The starting design was an 81-residue minibinder that laid two helices against its target, a response regulatory domain-containing protein. All structures and outcomes here came from computation, so each verdict on binding is a prediction rather than a measurement.

Target sequence: MRILVVDDDPLAGELVGAVLEDAGHDIVLAGNAMEALDALEAPDGKIPDLIISDMHMPVVSGIDLFRTLRDQNLDIPFLLLTGDDPAGLWAEEPRLTGCLMKDAALEDVLPQAVADLPNR

Starting binder: PTLADRLEQAGWDYMLREIRAIHDGAVRDAEEALGGSEDPELVAAAEEVVGQTLRAAIVVYRRQFRAYRRSLPPLRRAEQQ

In silico complex, binder last:
Amino acid sequence: MRILVVDDDPLAGELVGAVLEDAGHDIVLAGNAMEALDALEAPDGKIPDLIISDMHMPVVSGIDLFRTLRDQNLDIPFLLLTGDDPAGLWAEEPRLTGCLMKDAALEDVLPQAVADLPNR
Amino acid sequence: PTLADRLEQAGWDYMLREIRAIHDGAVRDAEEALGGSEDPELVAAAEEVVGQTLRAAIVVYRRQFRAYRRSLPPLRRAEQQ
């Protein structure tokens, strides 16, 4: 699976990416929502099968990015990572594919959540 | 939050803190080696060294953290009982 990982902390992005690469996925990193949008608009770029974005990013948050993509009719599955109240955040935007806690359980939870995605 | 939730968050924070310290040290060393040079070839080489150091740190601390998480199942079982 080709996965776009969006996180303004490059160390967190690399860590999430490493977890998913070990699970056999191809990872592209973006350091903010604008880089993510640029990657999606590349004429020769492959469209990712999944977007995983941190919630708390400056200027354009993960939820803002999600809503921007849906406004453009891009229906790519979208998982949101947050350090605070993922259930509440998912209730606020139920169109998200999922919302996960950004904690050490991601080592196990994130590869499983990706494997459990519908419509692979 | 449960005790298990706090331990998982502490483990994440620990990994990132240690990886960041190694990365920041590598950045400082690269900046000293460049000595203010903006030569693209030297800058690219310095960035490659920093990137390799970061990837190595990620491998080390993920391995340590997997060992740390294996010690957590007794605490989770106790909370469920």

On the binder's first helix, W12, M15, L16 and H23 covered a hydrophobic patch around target L11 and L15. Binder R20 formed a salt bridge with target D9, and binder E8 hydrogen-bonded to the target backbone at A104 and A105. On the second helix, L54 and I58 rested against target E14, while R62, R66 and R69 faced an acidic cluster of target D22, E107 and D108.

The first variant, T53→I on the second helix, greatly improved predicted binding. Neither side chain touched the target steadily, so the effect was presumably indirect, perhaps through the binder's own packing. Binder Q9 gained a hydrogen bond to the backbone of target A104, and binder W12 and I19 gained contacts with target E107 and L11, respectively. Binder E8 gave up its hydrogen bonds and its contact with target D103. This variant became the baseline, the design on which further mutations were made.

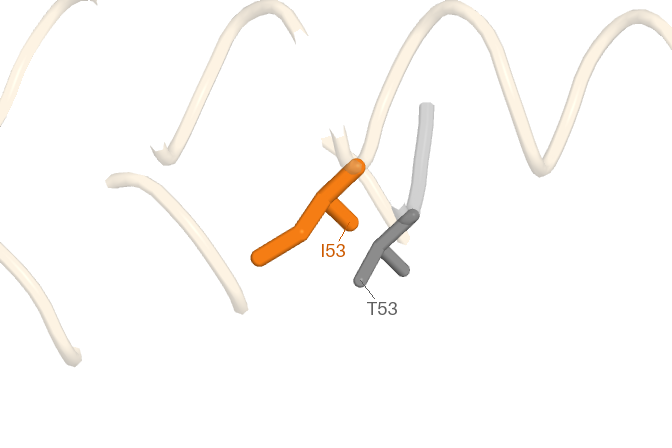
T53→I is shown with the old side chain gray and the new one orange; target residues, blue in the close-ups, are too distant to appear here. Only one of the repeated predictions is pictured each time, with dashes for its possible hydrogen bonds; the text goes by what most predictions agree on, which may be fewer bonds.

Combining R6→Q on the first helix with L42→E on the second reduced predicted binding. Neither position had a lasting target contact before or after, leaving the cause unclear. Binder E8 did return to its earlier hydrogen bonds, while Q9 lost its bond to target A104. Both mutations were dropped.

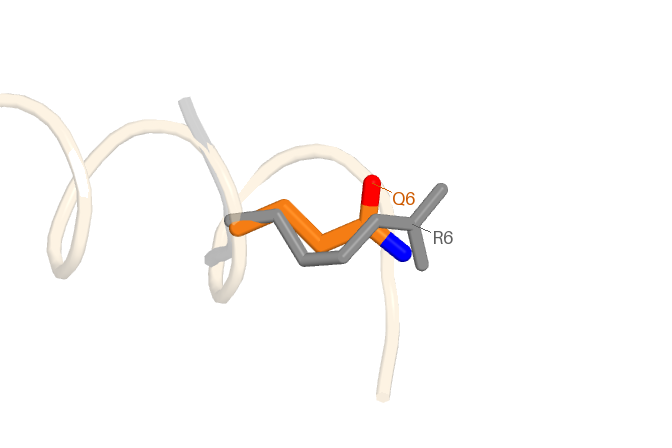
R6→Q is shown with the old binder laid onto the new pose and no target residue nearby.

With R55→I and F65→Y, both on the second helix, predicted binding was sharply reduced. In the baseline, R55 formed a salt bridge with target E14 and F65 lay against target E107; the variant could not be placed reliably. Losing the charge pair was a plausible cost, but it could not be separated from the effect of tyrosine's added hydroxyl.

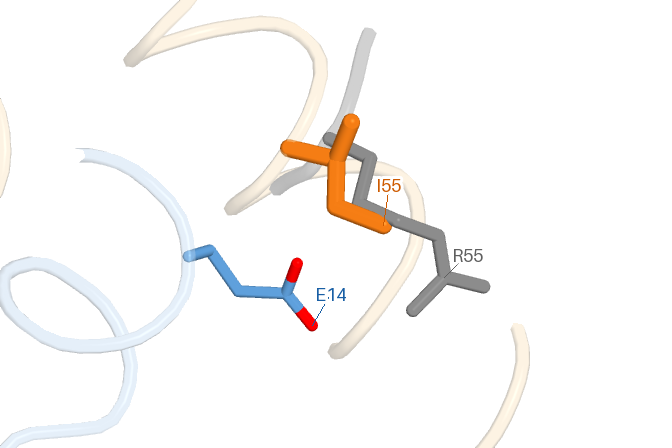
R55→I appears beside target E14, with the variant laid onto the earlier design's pose.

Q9→V on the first helix also greatly reduced predicted binding. Glutamine had hydrogen-bonded to the backbone of target A104, and with valine no dependable complex emerged. Valine's side chain cannot make that bond, and its branching near the backbone suits helices poorly, so either could have mattered.

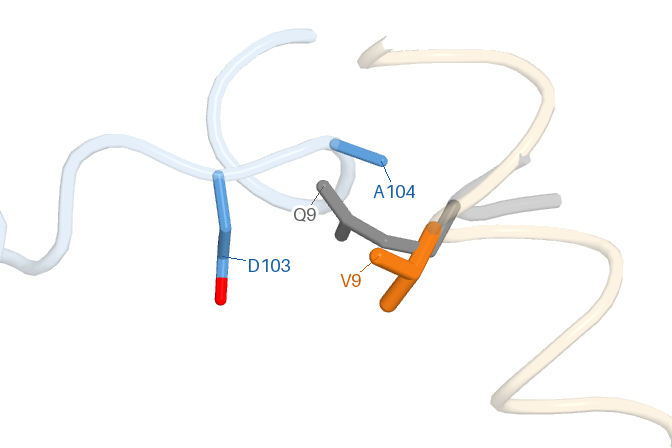
Q9→V appears with target D103 and A104, the variant superimposed on the earlier design's pose.

The first-helix pair D5→R and I19→L strongly reduced predicted binding. R5 reached target M101, where D5 had no stable partner, but L19 only grazed target L11, against which I19 had nestled. Binder Q9 again lost its hydrogen bond, and binder H23 left target P10. Even a swap between isomers can loosen a fit, though either mutation might have been responsible.

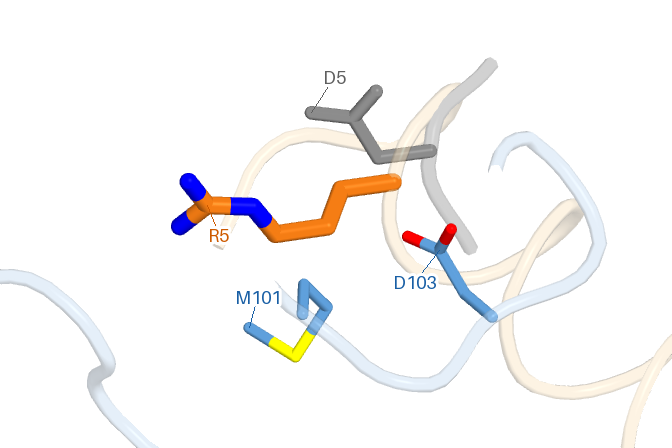
D5→R is shown near target M101 and D103, with the old binder laid onto the new pose.

Predicted binding was greatly reduced by R69→Y on the second helix. Arginine had formed a salt bridge with target D108, whereas the tyrosine variant had no trustworthy bound arrangement. A rigid, neutral ring was probably a poor substitute for a flexible positive charge beside that acid.

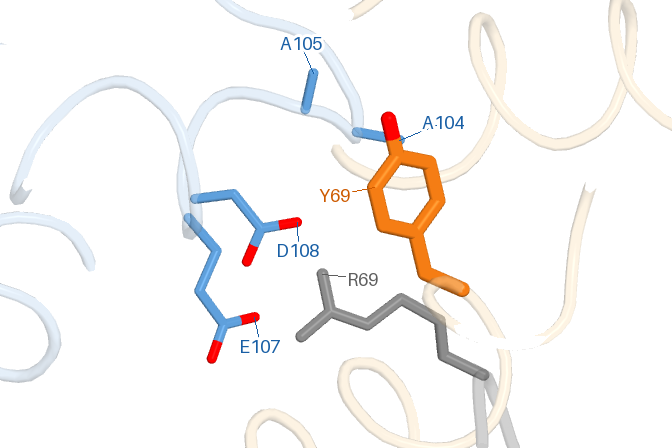
R69→Y is shown with target A104, A105, E107 and D108.

E8→A, on the first helix, improved predicted binding. Glutamate had leaned on target A104, which alanine only brushed. Binder W12 lost touch with target E107, but binder R66 gained a salt bridge to it and R69 settled against it. Removing a negative charge near an acidic surface may have helped, as may alanine's preference for helices. E8→A joined T53→I in the baseline.

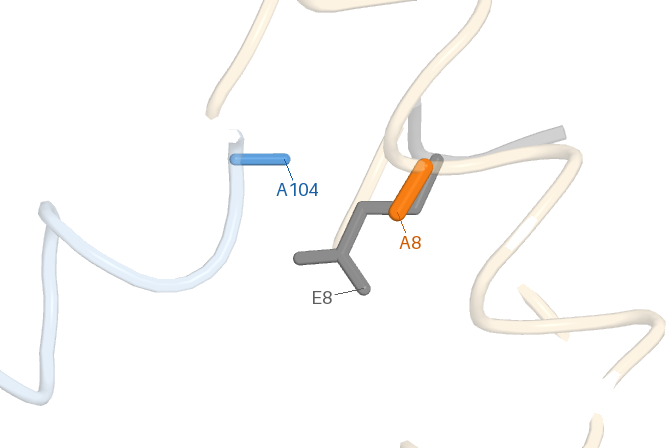
E8→A is shown beside target A104.

R62→K on the second helix reduced predicted binding severely. Arginine had contacted target V19 and formed salt bridges with both target D22 and E107; with lysine, the binder's placement was uncertain. Since lysine keeps the charge, arginine's longer reach and broad, hydrogen-bonding guanidinium group probably mattered too.

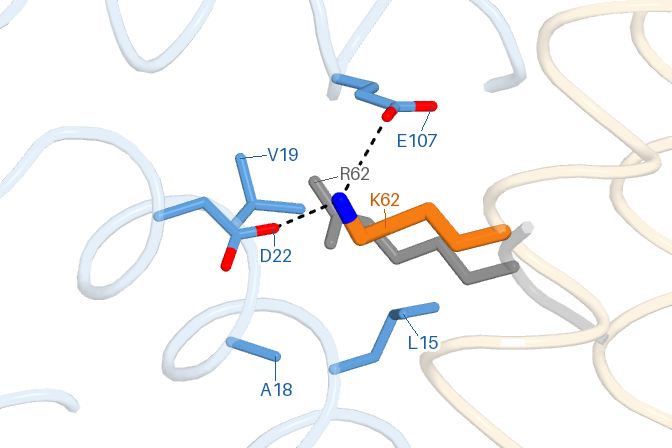
R62→K is shown among target L15, A18, V19, D22 and E107.

At the same position, R62→I greatly reduced predicted binding. No reliable complex was modelled. Isoleucine might have suited the hydrophobic target V19, but it had nothing to offer the two acids, a likely reason for the loss.

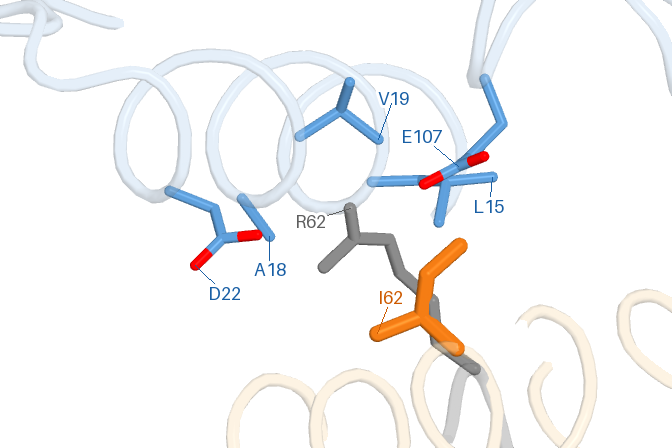
R62→I is shown facing target L15, A18, V19, D22 and E107.

Farther along that helix, Y68→H left predicted binding much reduced. Tyrosine had made no persistent target contact, yet the variant lacked a well-defined pose. The contacts did not explain this, although Y68 may have supported the binder's fold.

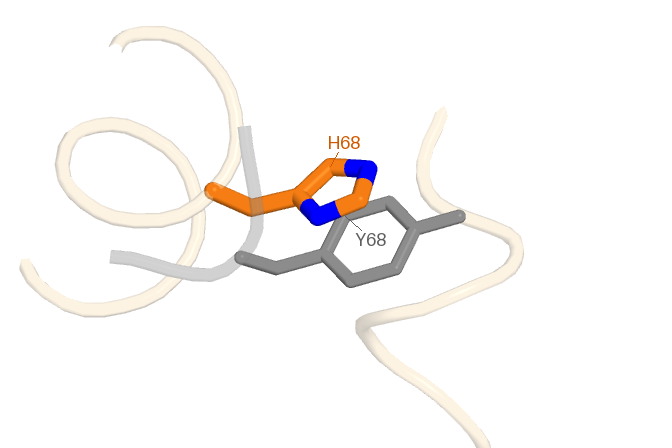
Y68→H is shown with no target residue close enough to draw.

Together, G51→R and P73→R on the second helix improved predicted binding. Neither original residue had touched the target steadily; R51 now skimmed target E14, and R73 still had no regular partner. Glycine and proline both tend to destabilize helices, so replacing them may have steadied this one, and extra positive charge may have suited the acidic target. Neither mutation could be credited alone, and both entered the baseline.

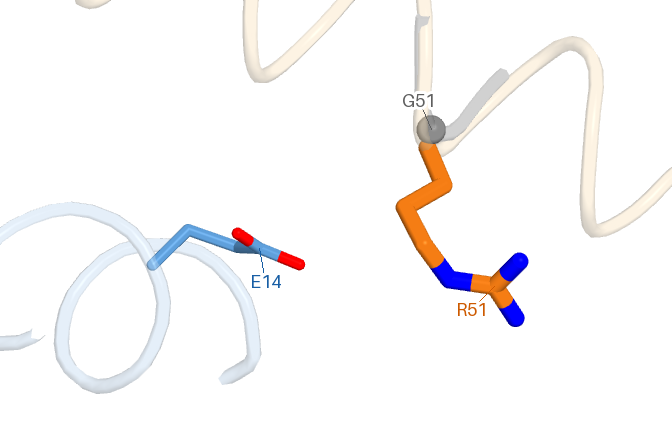
G51→R is shown near target E14.

When Q9→V was paired with R69→H, predicted binding was greatly reduced. V9 touched target M101 instead of bonding to the backbone of target A104. H69 lay against target A104 and A105, with a hydrogen bond to target D108 in place of the salt bridge. Binder I19 and H23 also lost their contacts with target L11 and P10. The result agreed with the earlier single mutations at both positions.

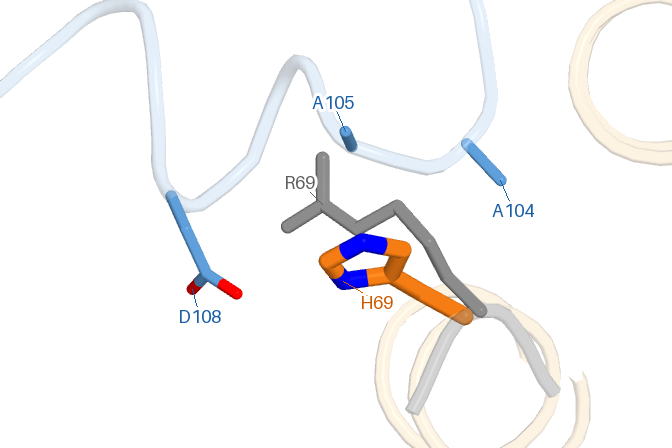
R69→H appears with target A104, A105 and D108, the old binder laid onto the new pose.

A variant carrying I19→K and H23→V on the first helix showed steeply reduced predicted binding. The original residues had covered target L11 and P10, respectively, and their replacements yielded no convincing pose. Placing a charge against leucine was probably costly, though the smaller valine could also have contributed.

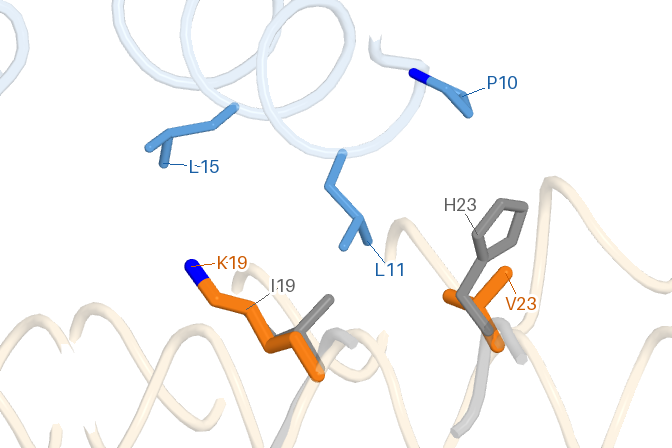
I19→K and H23→V are shown with target P10, L11 and L15.

I19→V with R62→H greatly reduced predicted binding. V19 of the binder still touched target L11, and H62 retained contact with target L15 and V19. However, hydrogen bonds replaced the salt bridges to target D22 and E107, and binder R55 lost its packing against target E14. Histidine is mostly neutral, so lost charge pairing was a likely factor, although the valine's share was unknown.

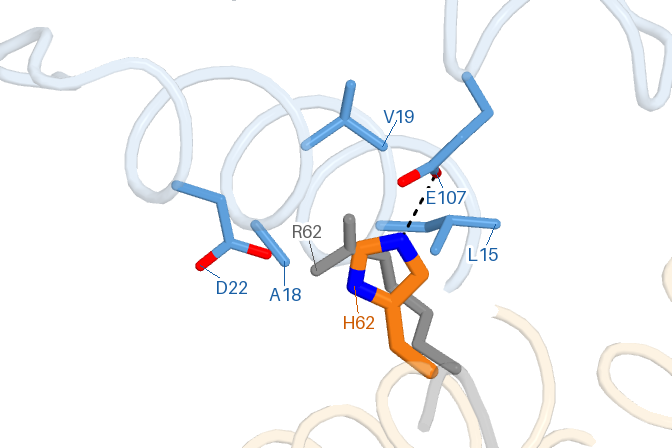
R62→H is shown amid target L15, A18, V19, D22 and E107.

Predicted binding was reduced with I58→F on the second helix. The ring kept isoleucine's contacts with target E14 and L15 and also reached target L11. Meanwhile, binder M15 lost target L15, binder H23 shifted from target P10 to L11, and binder R66 no longer packed against target E107. The added bulk seemed to disturb the surrounding fit.

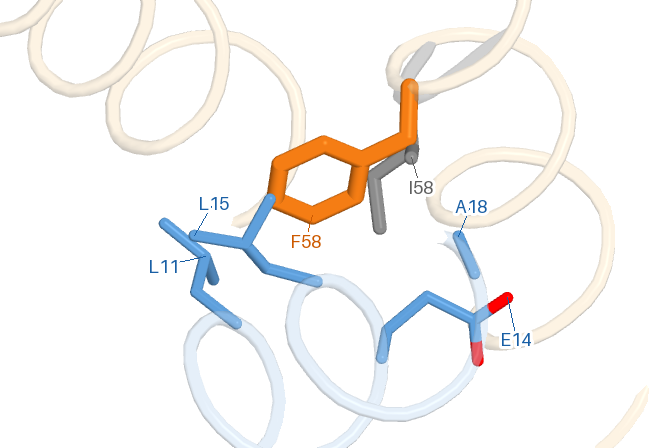
I58→F is shown with target L11, E14, L15 and A18.

R62→W reduced predicted binding, though less than lysine or isoleucine had. Tryptophan spread over target A18, V19, D22 and E107 and hydrogen-bonded to E107, but could form no salt bridges. Binder R66 also lost its bridge to target E107, and binder M15 its contact with target L15. Broad packing perhaps compensated in part for the missing arginine.

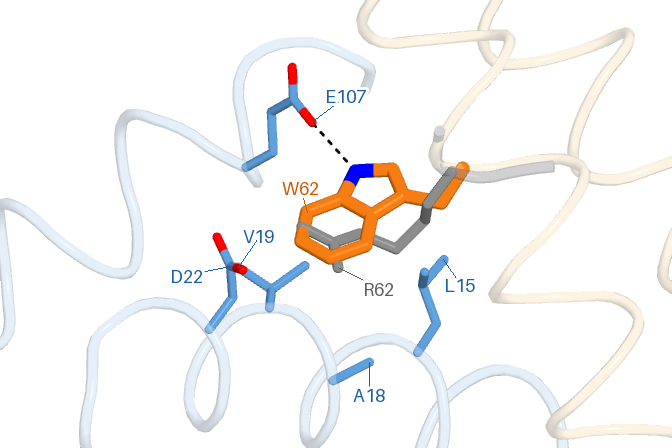
R62→W is shown alongside target L15, A18, V19, D22 and E107.

On the first helix, R20→F reduced predicted binding. Arginine had paired with D9 in a target loop while lying against target L11. Phenylalanine lost the salt bridge and scarcely met the leucine, so its greater hydrophobicity apparently bought nothing.

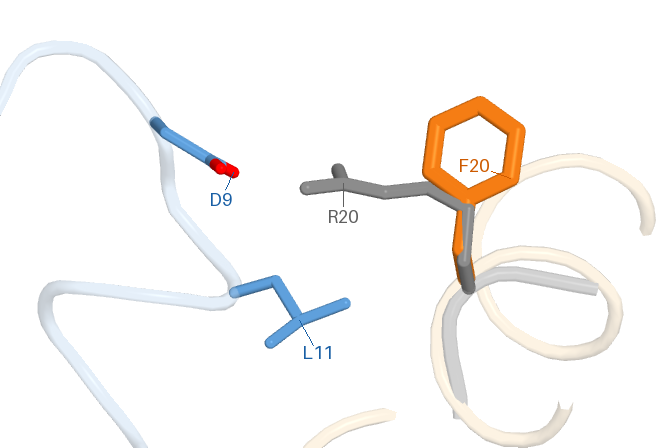
R20→F is shown beside target D9 and L11.

The best design overall carried E8→A, G51→R, T53→I and P73→R. Its interface was modelled with confidence, and its predicted binding was greatly improved over the start.

Final binder: PTLADRLAQAGWDYMLREIRAIHDGAVRDAEEALGGSEDPELVAAAEEVVRQILRAAIVVYRRQFRAYRRSLRPLRRAEQQ

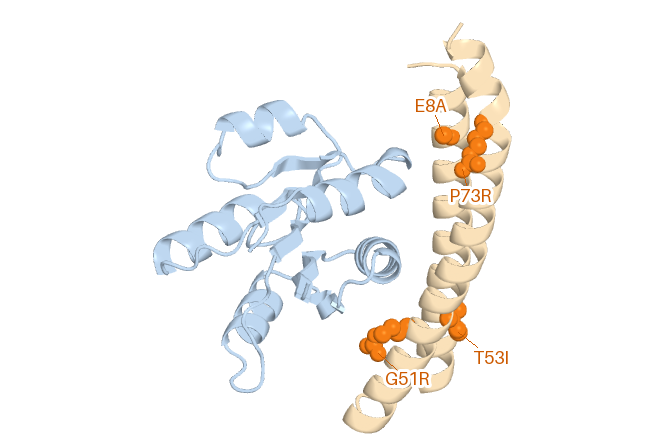
The whole final complex is shown with the target pale blue, the binder pale orange and the side chains that differ from the start as orange spheres.

The predictions favored a snug hydrophobic center bordered by arginines. Binder W12, M15, I19, H23, L54 and I58 covered the target surface around P10, L11 and L15, while the polar side chain of binder Q9 bonded to the backbone of target A104. Among the binder's arginines, R20 paired with target D9, R55 with target E14, R62 and R66 with target D22 and E107, and R69 with target D108. Single mutations supported arginine most directly at positions 20, 62 and 69.

The predicted gains came from positions with little or no target contact: isoleucine at 53, alanine at 8, and arginines at 51 and 73 taken together. The predictions disfavored replacing the salt-bridging arginines, even with lysine at 62, as well as valine at 9, a bulky ring at 58 and histidine at 68. Keeping I19 also looked prudent, although it was only ever changed alongside another residue.